# Swapping side chains in a minibinder for an Azospirillum 4Fe-4S protein

The target, a 4Fe-4S single cluster protein from Azospirillum: MYALSNSVVPSPFDNEKEAILAWEQGKEVVTNRPVLLSIESTSVCNLRCVMCPHAIGAVHRPKHMDQEIAGKLENFLKSAKNVQLHGIGEPLLSPAFWQFLSAIRDNHQAHIEVNSNAVLLTDSAIEKILDSNLSTINISLDACSREMYKKIRGESFEKVAKNIQRLCDKRNERKNSKLKVWLNMTIMKENYKEIVHFVHFAKAVGADHTHFNDLNDFDAEALASWMVTRGDFTFRYAEQMIGDIIEDVTKSLQEAKSHAEILKIGFSISGNKKLHLE

The starting binder, 66 residues long: SAAAVLRRFQGRIRLMLRILEGIREPGDDFRIYLIFVPMNLLTPDQRDLFIRLRDEAFDEFIRRRQ

The site centered on a target strand, V35 to I39, which the binder's own strand paired with through backbone hydrogen bonds. On one side, binder V37, L41 and L42 gathered around the target's W23, and the first binder helix reached target E28. On the other, binder F30 lay against target K63 to M65, and the end of the second helix approached target H60. Every structure and every effect on binding described here was computed, not measured.

Design 1. Following R65->Y/Q66->R, predicted binding to the target was unaltered. Binder R65 had hydrogen-bonded to target S43 and H60, and Q66 had rested on target A58. Neither replacement kept a steady contact, which suggested that these particular tail contacts were dispensable. The starting binder remained the best design so far.

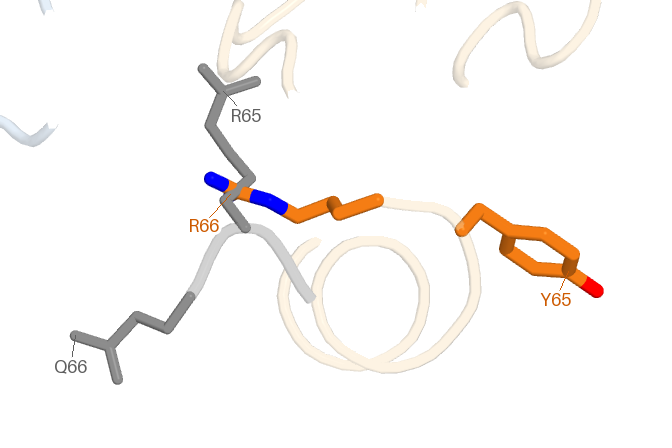
R65->Y/Q66->R with the old binder laid onto the new pose, old side chains gray and new ones orange; target residues, blue in the close-ups, are too distant to be drawn here. Throughout, dashed lines are the polar contacts of just the one model drawn; the text counts only contacts that most of the models share.

Design 2. For I35->L/F61->W, predicted affinity stayed in the same class. Like isoleucine, leucine at binder position 35 made backbone hydrogen bonds to target V35 and L36 and packed on L36. Binder F61 had only grazed target E40, whereas the larger tryptophan reached target I88, to no evident benefit. Neither swap was kept.

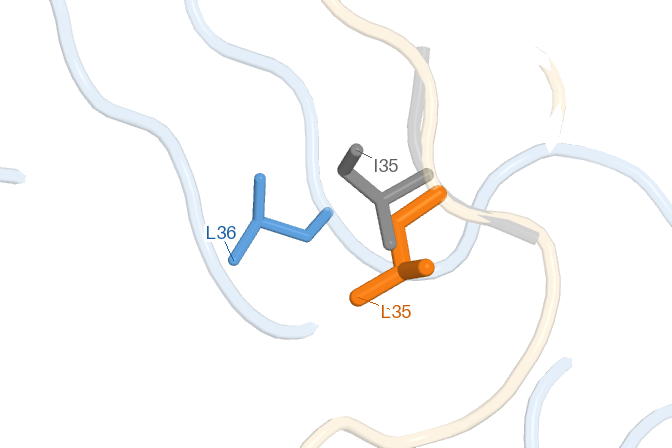
I35->L beside target L36.

Design 3. The binder with Y33->L was a stronger predicted hit than the best design so far, and took its place. Leucine kept the backbone hydrogen bond to target S38 but gave up tyrosine's packing there. Elsewhere, binder R7 gained a salt bridge to target E28, and binder R8 packed on target W23 and hydrogen-bonded to its backbone. The gain may have come from this reseating of the first helix, since the local contacts did not explain it.

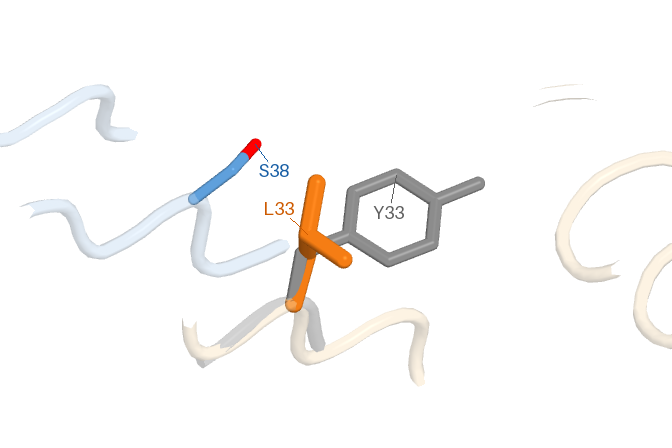
Y33->L beside target S38.

Design 4. After I32->Y/L33->Y, modelled affinity decreased relative to the best design so far, and no reliable pose emerged. Binder I32 had packed on target I39 and L73, while L33 had paired with target S38. Tyrosine at 33 merely restored the starting residue, which pointed to position 32: a bulky ring with a polar tip probably fitted poorly against those aliphatic side chains. Design 3 stayed in front.

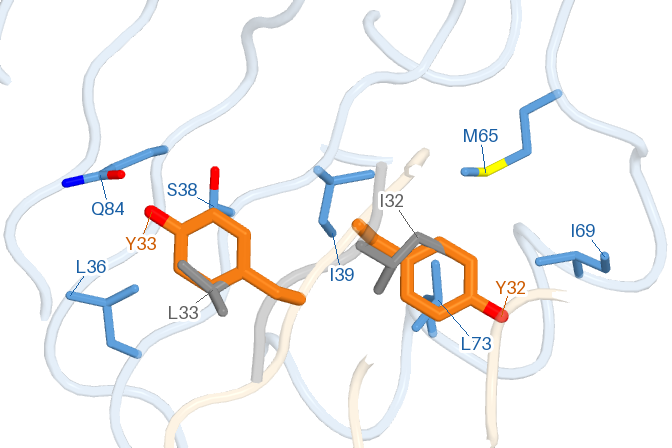
I32->Y/L33->Y with target L36, S38, I39, M65, I69, L73 and Q84.

Design 5. Judged against the best design so far, R7->S/R31->W conferred no change in predicted binding. Serine gave up the salt bridge to target E28. Tryptophan lost arginine's hydrogen bonds to target S38 and H86, but still packed on target E40 and bonded to it through the backbone. That hold on E40 seemed to matter more than arginine's charged tip. The swaps were set aside.

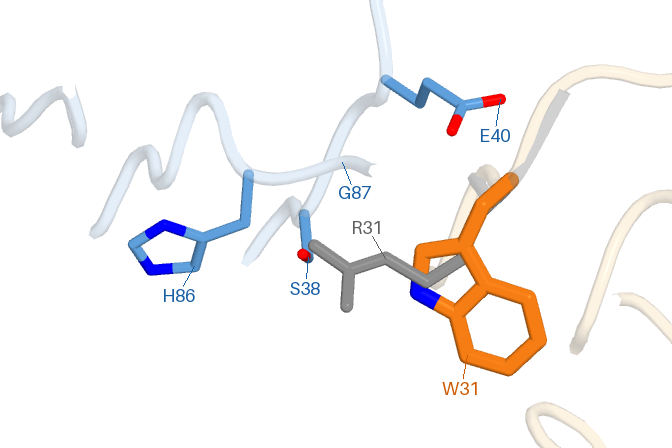
R31->W with target S38, E40, H86 and G87.

Design 6. What F9->S/R12->K/I19->Q did to predicted binding was reduce it. Binder F9 had packed on target W23, which the small, polar serine no longer reached. Lysine at 12 preserved arginine's contacts with target W23 and K27, and glutamine at 19 lost a faint touch on target L73. Binder R8 also let go of W23. Thinner cover over that tryptophan was a plausible cause, though no swap was tested alone, and none was kept.

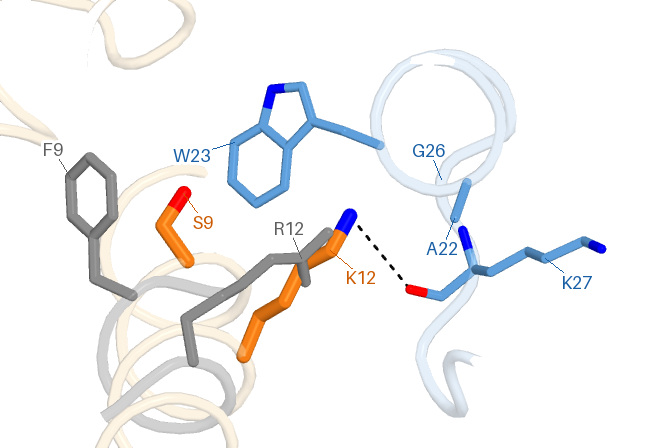
R12->K and F9->S with target A22, W23, G26 and K27, the old binder laid onto the new pose.

Design 7. Following R7->N/I23->L/R65->Y, predicted binding was reduced, and the model could not place the binder with confidence. In design 3, binder R7 and R65 had formed salt bridges with target E28 and E40, respectively, while I23 had no steady contact. Each arginine had been replaced before without harm, so losing both together, or reshaping position 23, might have been responsible. Design 3 held its place.

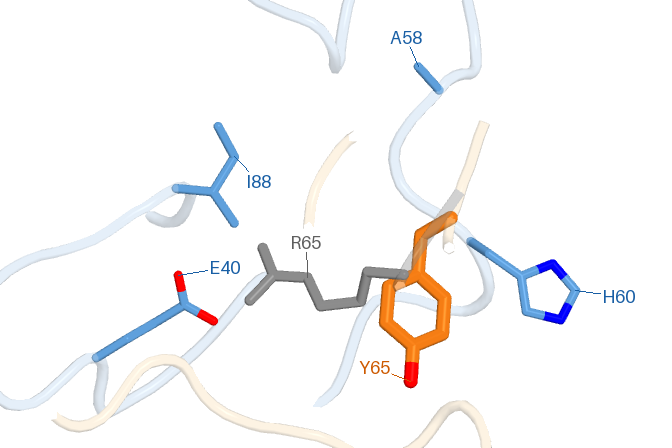
R65->Y with target E40, A58, H60 and I88.

Design 8. The predicted affinity class for G11->Y was unaltered. Glycine had made no steady contact, and tyrosine only brushed target E28. Binder L15 and R12 picked up contacts nearby, while R7 lost its salt bridge and R8 left target W23. The large ring appeared to trade one set of helix contacts for another, and it was not carried forward.

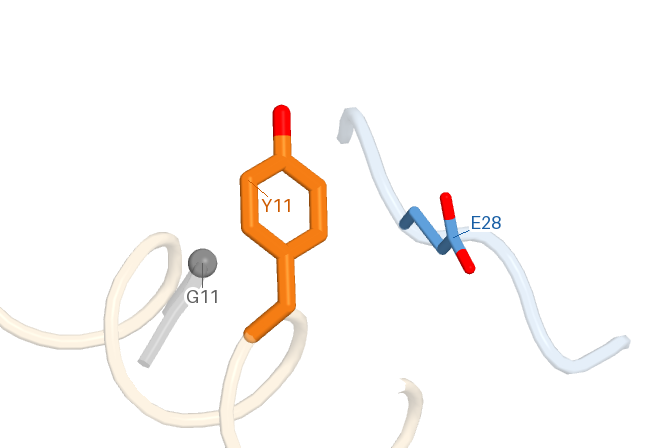
G11->Y near target E28, the old binder laid onto the new pose.

Design 9. With R31->I/F36->H/P38->K, the binder was a weaker predicted hit than the best design so far, and its pose was uncertain. Binder R31 had held target E40, F36 had lain across target V30, R33 and P34, and P38 had sat on target A19. Histidine offers a smaller, more polar ring, and lysine puts charge and flexibility where proline was compact and rigid. Any of the three swaps could have done the damage, and all were dropped.

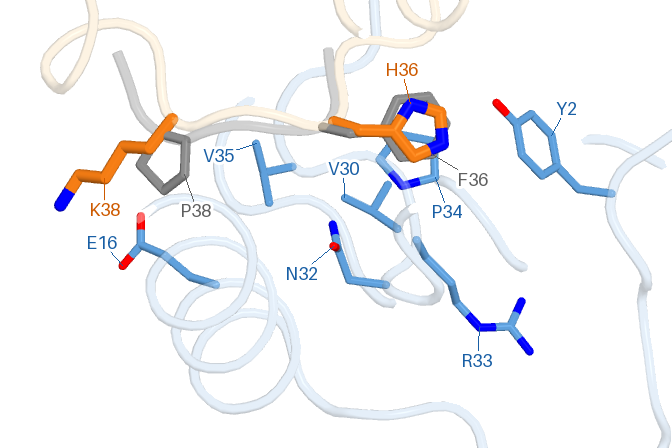
F36->H and P38->K with target Y2, E16, V30, N32, R33, P34 and V35.

Design 10. Following R65->L, computed affinity decreased against the best design so far, which remained design 3. Leucine exchanged the salt bridge to target E40 for packing on target V59, and binder R7 and R8 loosened their hold on target E28 and W23. The lost bridge may have mattered in this pose, but design 1 had managed without R65, so arginine did not look like a general requirement.

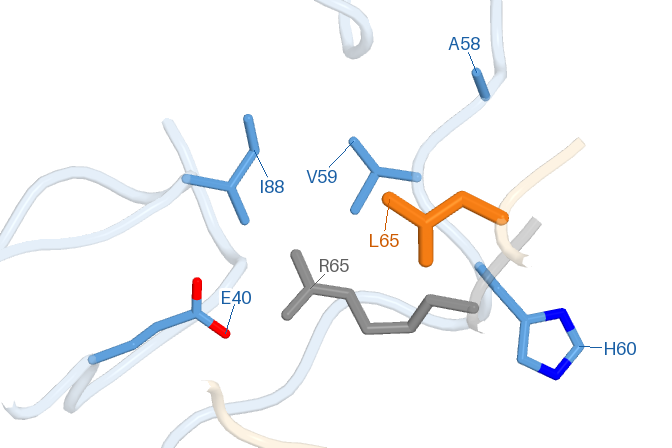
R65->L with target E40, A58, V59, H60 and I88.

Design 11. Judged against the best design so far, R18->M diminished predicted binding and was not kept. Neither arginine nor methionine touched the target steadily, yet the pose shifted. Binder R8 came away from target W23 and G26, while binder I32 gained target M65. The effect was presumably indirect, as contacts at position 18 offered no explanation.

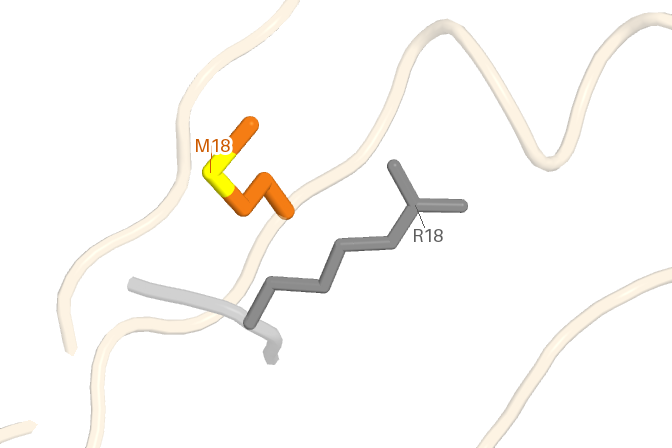
R18->M with the old binder laid onto the new pose and no target residue close enough to draw.

Design 12. What R31->D/Q66->R did to modelled binding was reduce it, leaving no trustworthy pose. Binder Q66 had no steady contact, and arginine there had been tolerated in design 1. Suspicion therefore fell on position 31, which had packed on target E40. Aspartate would bring a negative charge up to that glutamate and offer much less packing surface than arginine or tryptophan. Both swaps were discarded.

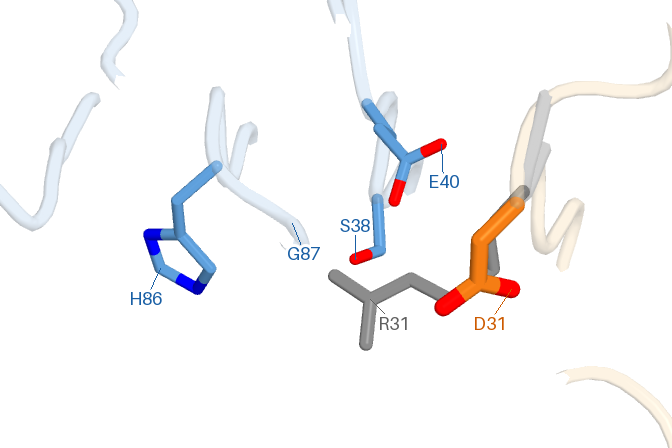
R31->D with target S38, E40, H86 and G87.

Design 13. Following G11->A/I35->T, predicted binding was greatly enhanced, making this the best design so far. Alanine packed on target E28, where glycine had offered nothing, and it also generally steadies a helix. Threonine, branched like isoleucine and suited to a strand, kept the same contacts with target V35 and L36. Binder I23 settled onto target K72 and L73, although the salt bridge from binder R65 to target E40 disappeared. The credit could not be divided between the swaps.

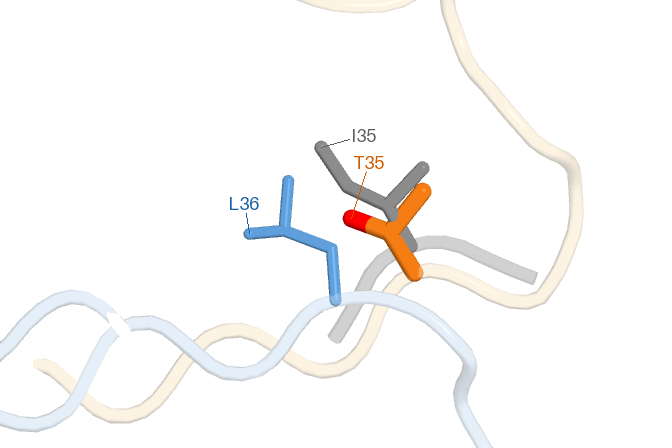
I35->T beside target L36.

Design 14. For Q10->A/R24->L/L33->Y, the predicted affinity class improved, and this became the best design so far. Binder position 10 made no steady contact before or after, leucine at 24 newly brushed target I69, and tyrosine at 33 recovered its packing on target S38. These small additions did not clearly explain the gain. Since removing the same tyrosine had helped in design 3, either its value depended on context or the other swaps outweighed it.

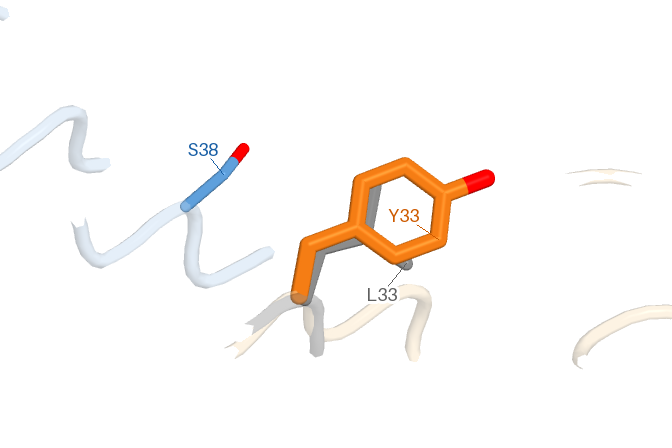
L33->Y beside target S38.

Design 15. The binder with D28->E/R31->K/T35->I was predicted to be a comparable hit to the best design so far, and did not replace it. Glutamate at 28 lost the salt bridge to target K63 and sat near the like-charged target D66. Lysine at 31 kept arginine's contacts with target E40, and isoleucine at 35 matched threonine's. This hinted, without proving it, that alanine 11 had contributed more than threonine 35 in design 13.

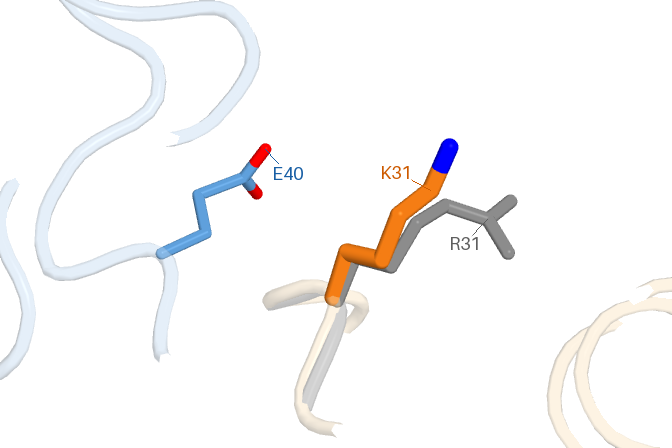
R31->K beside target E40.

Design 16. Following I19->M/I23->M, predicted affinity fell sharply from that of the best design so far. Binder I19 had packed on target F76, whereas methionine only skimmed target Y2 and L4. At 23, methionine kept target K72 but lost L73. The first helix also lost the contacts of R7 with target E28. Compact, branched isoleucines seemed to seat this helix better than long, flexible methionines, and they were retained.

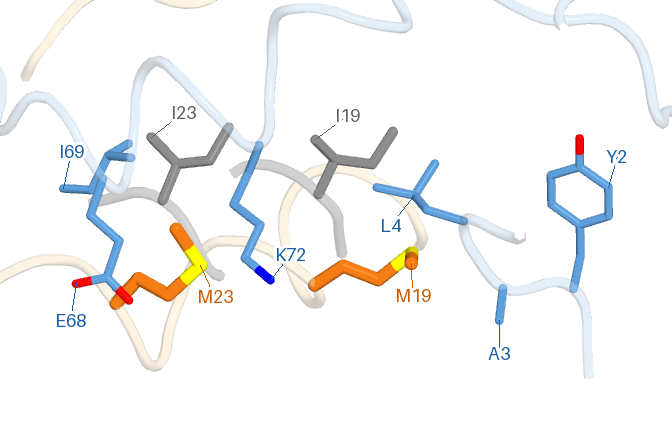
I23->M and I19->M with target Y2, A3, L4, E68, I69 and K72, the old binder laid onto the new pose.

Design 17. Judged against the best design so far, V5->I/L15->K/D48->E conferred no change in expected binding. Position 5 still only grazed target W23. Lysine at 15 turned a faint touch on target V30 into a hydrogen bond to its backbone, and glutamate at 48 reached a new salt bridge with target K273. Meanwhile binder V37 and P38 slipped off target W23 and A19, perhaps cancelling those gains. The swaps were not adopted.

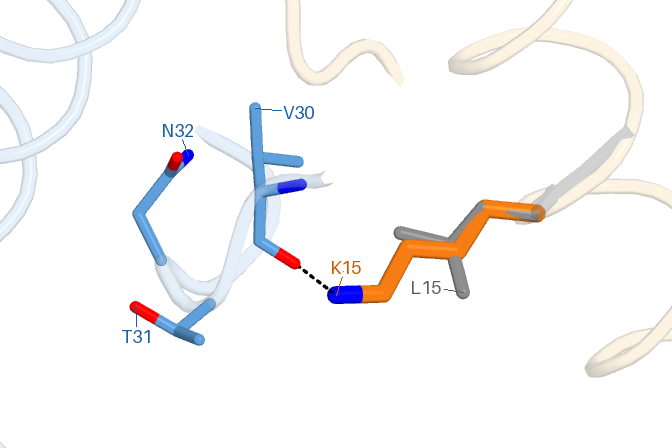
L15->K with target V30, T31 and N32.

The best design overall was design 14, which differed from the start by Q10->A/G11->A/R24->L/I35->T. Its predicted binding was far better than the starting binder's, and its modelled interface was confident.

Its sequence: SAAAVLRRFAARIRLMLRILEGILEPGDDFRIYLTFVPMNLLTPDQRDLFIRLRDEAFDEFIRRRQ

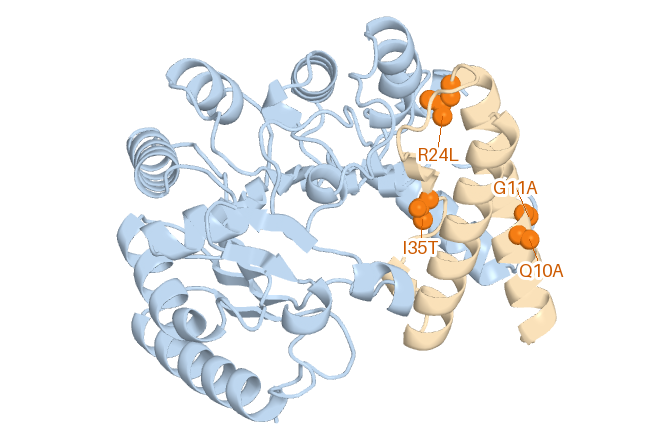
The final complex, target pale blue and binder pale orange, with side chains that differ from the start as orange spheres.

For this target, the predictions favored a binder whose backbone at 31, 33 and 35 paired with target E40, S38, L36 and V35. Side chains there had some freedom: arginine, lysine or tryptophan at 31, tyrosine or leucine at 33, and threonine, isoleucine or leucine at 35. Around that strand they favored hydrophobic packing, with binder F9, V37, L41 and L42 on target W23, F36 and P38 beside target P34 and A19, and F30 against target K63 to M65. Isoleucines at binder positions 19, 23 and 32 suited the patch formed by target I39, L73 and F76, and a small alanine at 11 suited target E28.

The changes to avoid, by the same predictions, were a bulky ring at 32, methionines at 19 and 23 together, methionine at 18, leucine at 65 and probably an acid at 31. Polar replacements at 9, 36 and 38 were also suspect, though tested only in combination. Individual salt bridges at the rim often came and went with little predicted effect, so the strand pairing and the packing around it looked like the features to secure first.